# Substitutions in an antibody Fv modelled against an SCP2 domain-containing protein

The starting design is an antibody Fv whose heavy chain (HC) and light chain (LC) sit against a methionine-rich surface of an SCP2 domain-containing protein. Nothing here is measured in the laboratory: structures and outcomes alike come from a model's predictions of the interface.

Target sequence: MNAKEKLRALVEKMNREPAHIAEEKDRVFQFDLKESGSIQVQFKDGKAYMIEEATEEPNVTLKMNDESFIKMLNDDLNTTMAFMSGKLKVDGSMGLAMKLQQLVKEYKEVS

Starting design: VH: DVQLQESGPSLVKPSQTLSLTCSVTGDSVSDSLWSWIRKFPGNRLEYMGYVDTDGETYYNPSLKSRISITRDTSKNQYYLDLNSVTTEDTATYYCANGSGLYWGQGTLVTVSA VL: DIVLTQSPATLSVTPGNSVSLSCRASQSVEFLLHWYQQKSHESPRLLIKAASTRASGIPSRFSGSGSGTDFTLSINSVETEDFGMYFCQQFGKKPYTFGGGTKLEIK

The two are predicted to dock like this:
């Protein structure tokens, strides 16, 4: 699956099994992907929304190539090491990037 | 094995431009984030800025646009230019990679008339 | 700018004893704090990354803890090669800043 398809599948999982996002604060994550362009995920009222046109004000923007993003969505990217090496650029809180990594890990076992 | 080495003048006159080179071996300068850090007399460290894998830069606002960081991928080097120096710019200058795992040996630059 | 305050400024210790070095941030930096060692005439050496993870090749007698604004570097059973300067550095918010350092010296 490409980066957009992978993200869409994760967002669908989140809404199908919302327990792990039920207490998430309302936030907008923006992903500036080198090959696929900008995409957003909005958490609002315990639900997740994929926004393919980056129209919302982001709380955090994560910049990376598509390969690294797919690794992140597969729980195969160490987010802190990617940031330190320059593979991941963060505009905003690094703690939000780590929160996303934790959510990905929690949804790895969800079918 | 990644190695970094600073080079450039050890003495610069006030109002001139301080120019340093960092030569990188064991990694491509285009594949990582590369920083400049300086240590003042009295053990105060200052993070000056970086150039990233896309060639985009970040500069510490304290340097007030006096700073420029550039790279040359064909020579596998990156550079520091600091304009309009004063005696307060006297420091040991280090190049380092983004993770902080690899540093050059440092070069002392004295700004004096 | 985020100010990192290290204490004490100087710490005298007999080899074999254990010590703790403090770094306090003026605002939360979450976990995004490094510890460096710098000996005389050497470059900084990364000891602890992201508050608590030892860098490759760093002895297990070094450990880091804390988050938010309060951070500690612990050195268990100090060895003679451990004497020198110790700096914390935050990378949570630009501009990235360093602490003023703690000098670890022989008692």

Numbering runs sequentially along each chain, and residues without an HC or LC label belong to the target. LC K49, LC H34, LC F91 and HC S99 gather around a helix bearing M81, F83 and M84, while HC L33 rests on G86 in the following loop. HC D52, HC D54 and HC E56 form salt bridges with K89, on a strand. LC E30 hydrogen-bonds to S93 and the G95 backbone, and LC L32 lies against M94.

Each round is compared with the parent, the best design so far.

## Round 1: HC S32E and HC G98P

Together, HC S32E in CDR-H1 and HC G98P in CDR-H3 underperform in silico. The original residues only graze S85 and M84, respectively, and the variant has no reliable pose. The added charge or proline's backbone constraint could be responsible, but their effects cannot be separated.

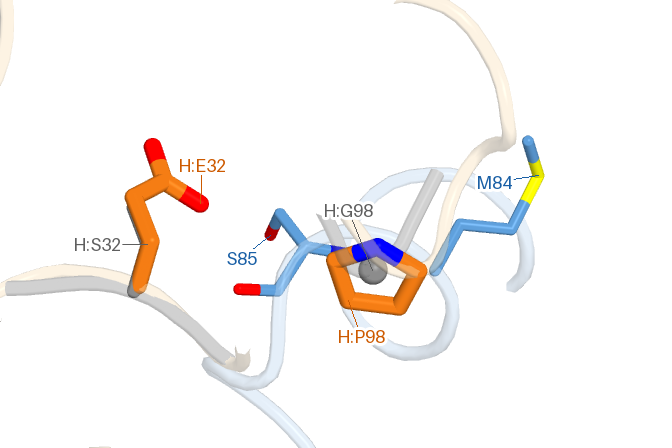
HC S32E and HC G98P near M84 and S85, with the variant laid onto the parent's pose, old side chains in gray, new ones in orange and target residues in blue. Only one of the repeated predictions is pictured each time, with dashes for its possible hydrogen bonds; some don't hold up in repeat predictions, and the text doesn't count them.

## Round 2: LC Y96M

With LC Y96M in CDR-L3, the design is far less likely to bind, by the model. The tyrosine makes only marginal contact with F83, yet the variant cannot be placed confidently. That contact hardly explains the loss; the ring may support the neighbouring loops.

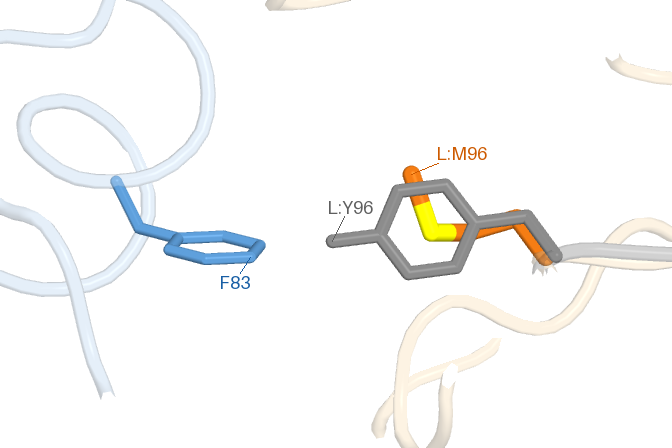
LC Y96M beside F83.

## Round 3: HC D52E

HC D52E in CDR-H2 makes the modelled interaction much weaker. The aspartate lies against K89 and pairs with its charge, whereas the glutamate variant has no dependable pose. Since the charge is conserved, side-chain length probably matters.

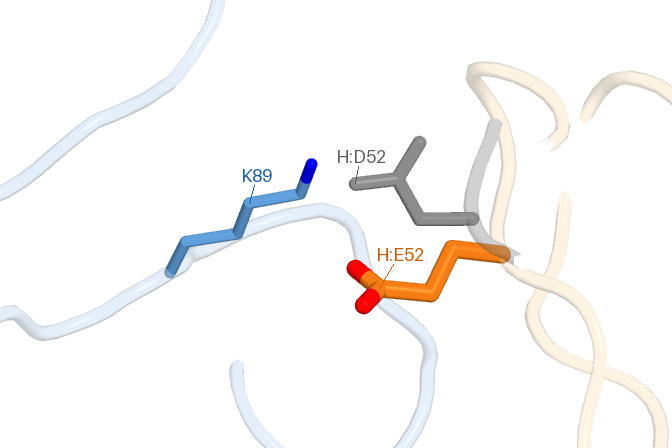
HC D52E beside K89.

## Round 4: HC S32T

The HC S32T variant is predicted to bind more tightly and becomes the parent. Serine only brushes S85, but threonine hydrogen-bonds to its backbone. The branched side chain may hold the hydroxyl in a more useful orientation.

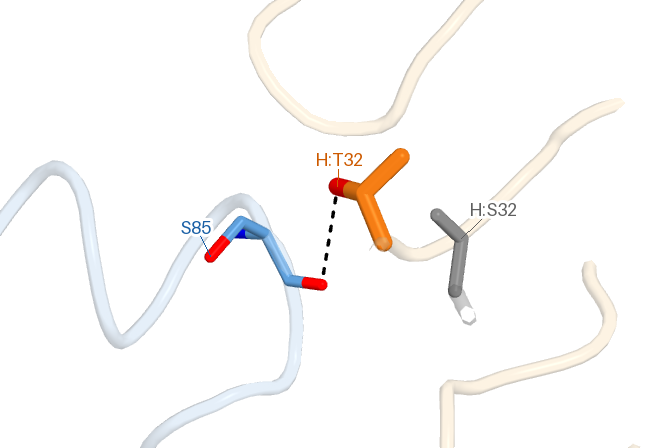
HC S32T beside S85.

## Round 5: HC G98S

HC G98S underperforms the parent in silico. The serine replaces a faint contact with M84 with hydrogen bonds to the backbone of M84 and S85, but LC K49 loses its packing on M81. The new bonds may come at the cost of fit elsewhere along the helix.

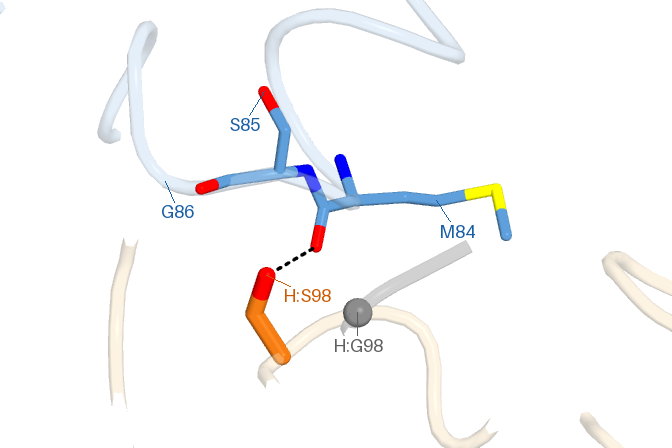
HC G98S with M84, S85 and G86.

## Round 6: LC E30R

After LC E30R in CDR-L1, predicted binding is much weaker. The glutamate hydrogen-bonds to S93, and no confident placement emerges with arginine. Replacing a hydrogen-bond acceptor with a longer, positively charged donor probably leaves this site without a suitable partner.

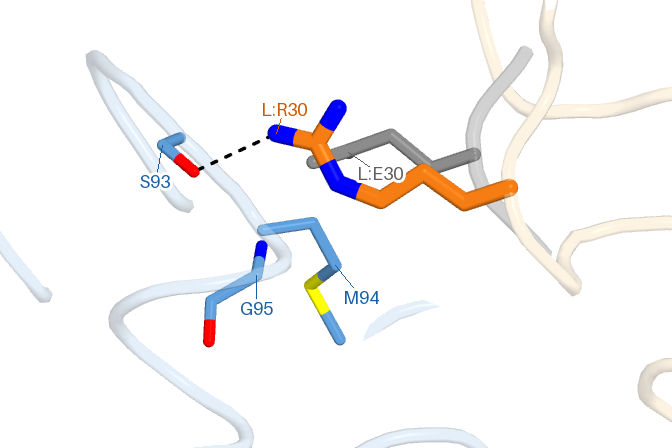
LC E30R with S93, M94 and G95.

## Round 7: HC L33R

The modelled interaction gets stronger with HC L33R in CDR-H1, which is carried forward. Like leucine, arginine packs against S85 and shares a backbone-to-backbone hydrogen bond with it, but the contact with G86 disappears. These contacts do not explain the gain.

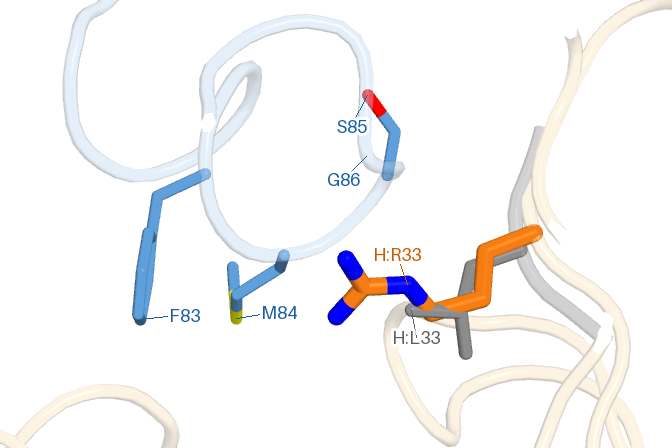
HC L33R with F83, M84, S85 and G86.

## Round 8: LC E30G

LC E30G leaves the design far less likely to bind, by the model. In this parent, the glutamate packs against S93 and hydrogen-bonds to it and to the backbone of M94 and G95. Glycine has no side chain to do this, which may be why its pose is uncertain.

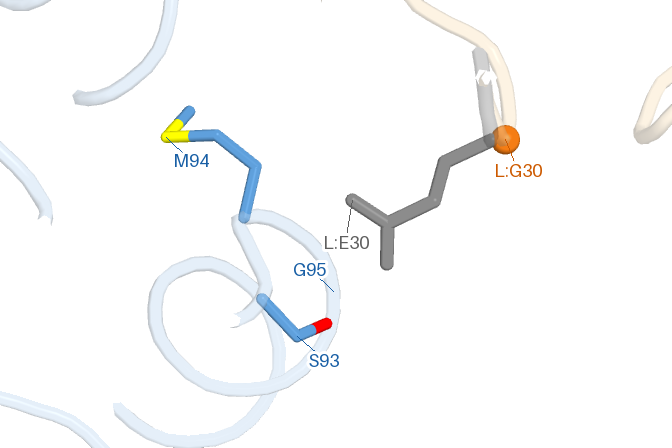
LC E30G with S93, M94 and G95, the variant laid onto the parent's pose.

## Round 9: HC W34S and HC G98A

The combination of HC W34S in CDR-H1 and HC G98A outperforms in silico, and both pass into the new parent. Neither HC W34 nor HC S34 touches the target consistently, and HC A98 only skims M84 and S85, much as glycine skims M84. However, HC L101 now packs against M84. The loops may have settled differently, though neither substitution can be credited alone.

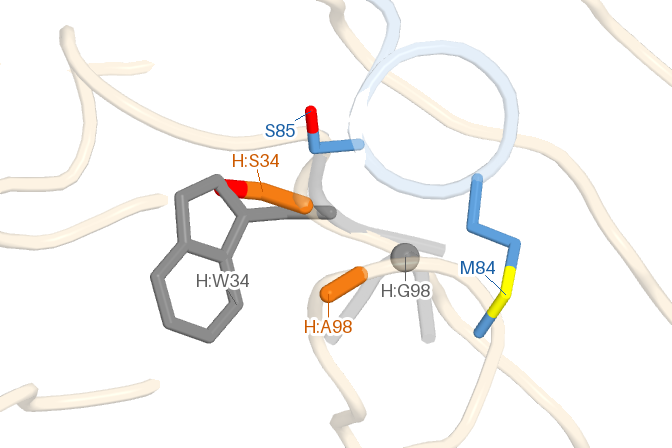
HC W34S and HC G98A, shown with M84 and S85.

## Round 10: HC R33K

HC R33K is predicted to bind more weakly. Lysine keeps the packing and backbone hydrogen bond at S85 and adds contact with G86, while HC D54 gains a salt bridge to the target's K34. The contacts leave the decline unexplained, but positive charge alone does not appear to reproduce arginine's benefit.

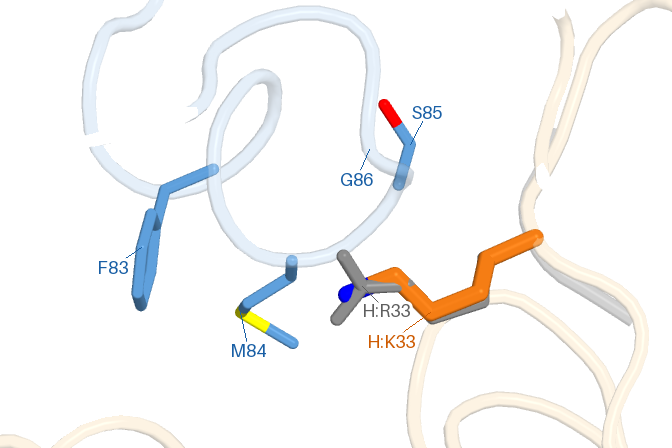
HC R33K with F83, M84, S85 and G86.

## Round 11: LC F31V

The modelled interaction weakens sharply with LC F31V in CDR-L1. Phenylalanine covers both M94 and M98, whereas valine reaches only M98. LC E30 also loses its packing on S93 and its bond to the M94 backbone, and HC L101 leaves M84. The broad ring probably suits the flexible methionines and helps position its neighbour.

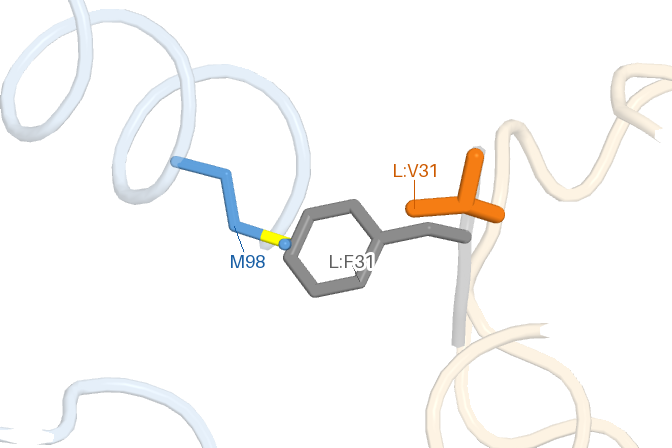
LC F31V beside M98, the parent laid onto the new pose.

## Round 12: LC E30D

LC E30D underperforms by a wide margin in silico. Aspartate keeps the charge but makes only glancing contact with S93, M94 and G95, apparently too short for glutamate's hydrogen bonds. HC A98 gains packing on S85 and HC S99 a backbone bond with M84, while HC L101 loses contact with M84.

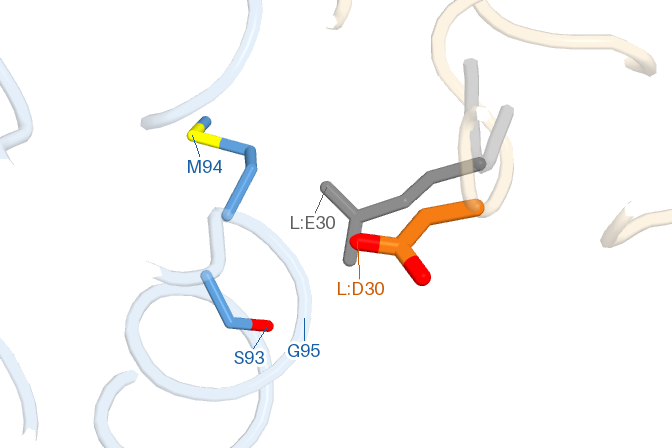
LC E30D with S93, M94 and G95.

## Round 13: HC D52E

Repeated on the current parent, HC D52E is again predicted to bind far more weakly. This time a pose is available: glutamate lies against K89 without forming aspartate's salt bridge, while LC E30 gains packing on M94. The extra methylene seems to put the carboxylate out of position.

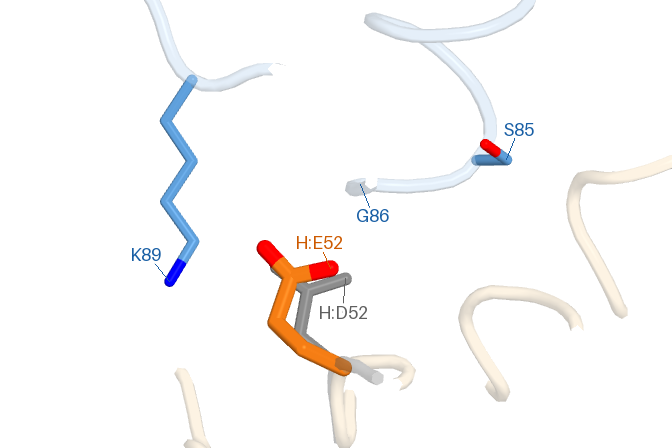
HC D52E with S85, G86 and K89.

## Round 14: LC E30W

By the model, LC E30W makes binding much less likely. Tryptophan packs against M94 and G95 but makes none of glutamate's hydrogen bonds. LC F31 also loses M94 and LC L32 loses F83, suggesting that the bulky ring displaces the loop.

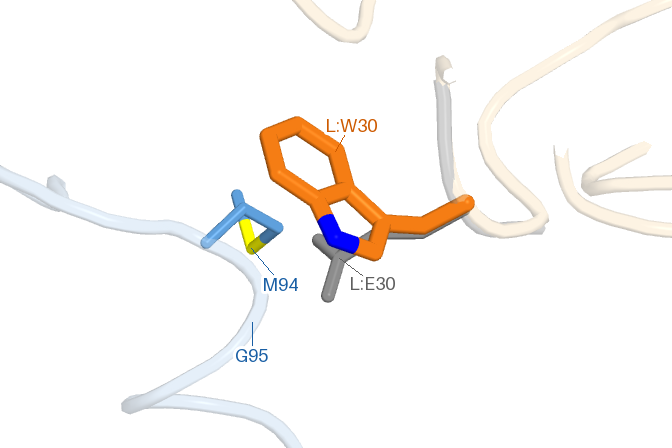
LC E30W with M94 and G95, the parent laid onto the new pose.

## Round 15: HC L101S

With HC L101S in CDR-H3, the modelled interaction gets much weaker. Leucine packs against M84, whereas serine makes no persistent contact, and HC R33 loses its packing on S85. A small polar residue is probably a poor substitute for nonpolar bulk beside this methionine.

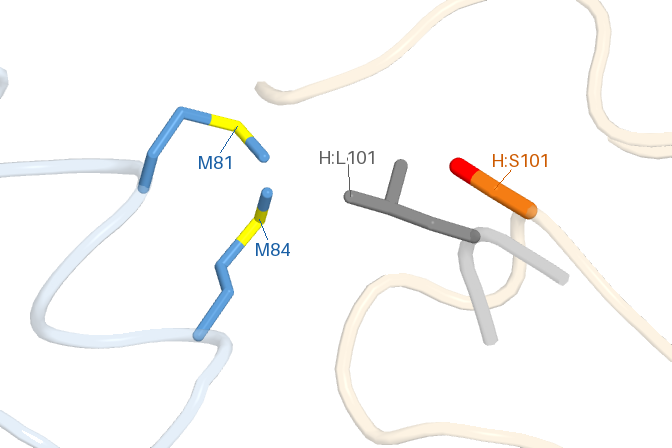
HC L101S with M81 and M84.

## Round 16: HC S99P

HC S99P in CDR-H3 outperforms the parent in silico and is kept. Serine packs against M84 and hydrogen-bonds to its backbone; proline gives up that bond but spreads across M81, M84 and S85. HC A98 gains packing on M84 and LC E30 on M94, while HC R33 loses its backbone bond with S85 and LC H34 leaves M84. The nonpolar ring plausibly fits the helix surface and stiffens the loop.

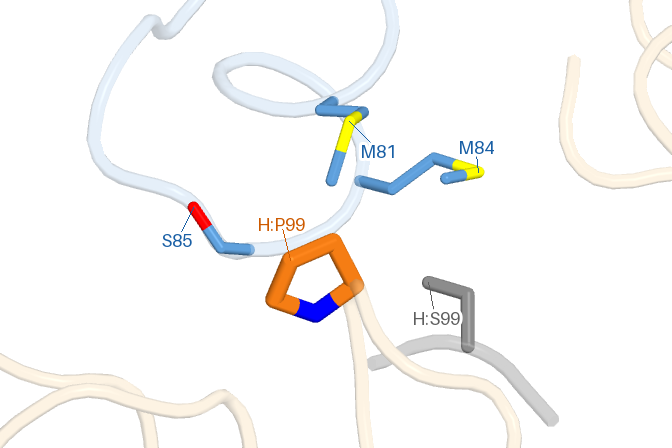
HC S99P with M81, M84 and S85, the parent laid onto the new pose.

## The resulting design

The best design overall comes from round 16 and carries HC S32T, L33R, W34S, G98A and S99P, with the LC unchanged. It is predicted to bind far more tightly than the starting design, and its interface is modelled with confidence.

Final design: VH: DVQLQESGPSLVKPSQTLSLTCSVTGDSVSDTRSSWIRKFPGNRLEYMGYVDTDGETYYNPSLKSRISITRDTSKNQYYLDLNSVTTEDTATYYCANAPGLYWGQGTLVTVSA VL: DIVLTQSPATLSVTPGNSVSLSCRASQSVEFLLHWYQQKSHESPRLLIKAASTRASGIPSRFSGSGSGTDFTLSINSVETEDFGMYFCQQFGKKPYTFGGGTKLEIK

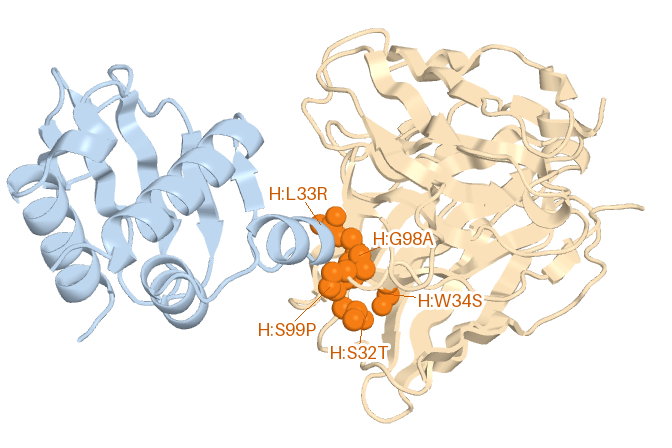
The whole final complex, with the target in pale blue, the binder in pale orange and side chains that differ from the start as orange spheres.

## What the target asks of a binder

The predictions favour nonpolar cover for the target's methionines and F83. HC P99 and HC A98 meet the helix around M84, LC F91 lies against F83 and M84, LC L32 against F83 and M94, and the ring of LC F31 spans M94 and M98. They also favour keeping HC L101 and LC Y96, although neither is among the final design's main contacts.

At the polar sites, the predictions favour side chains of a particular reach. LC position 30 calls for glutamate to hydrogen-bond with S93 and the backbone of M94 and G95; arginine, glycine, aspartate and tryptophan all fare far worse. Near K89, aspartate is preferred to glutamate at HC position 52, although HC D54 supplies the final salt bridge. Beside S85, threonine is preferred to serine at HC position 32, and arginine to leucine or lysine at HC position 33.

The predictions argue against shrinking LC F31 or HC L101, placing serine at HC position 98, and assuming that residues of like charge are interchangeable or that extra contacts ensure a better design.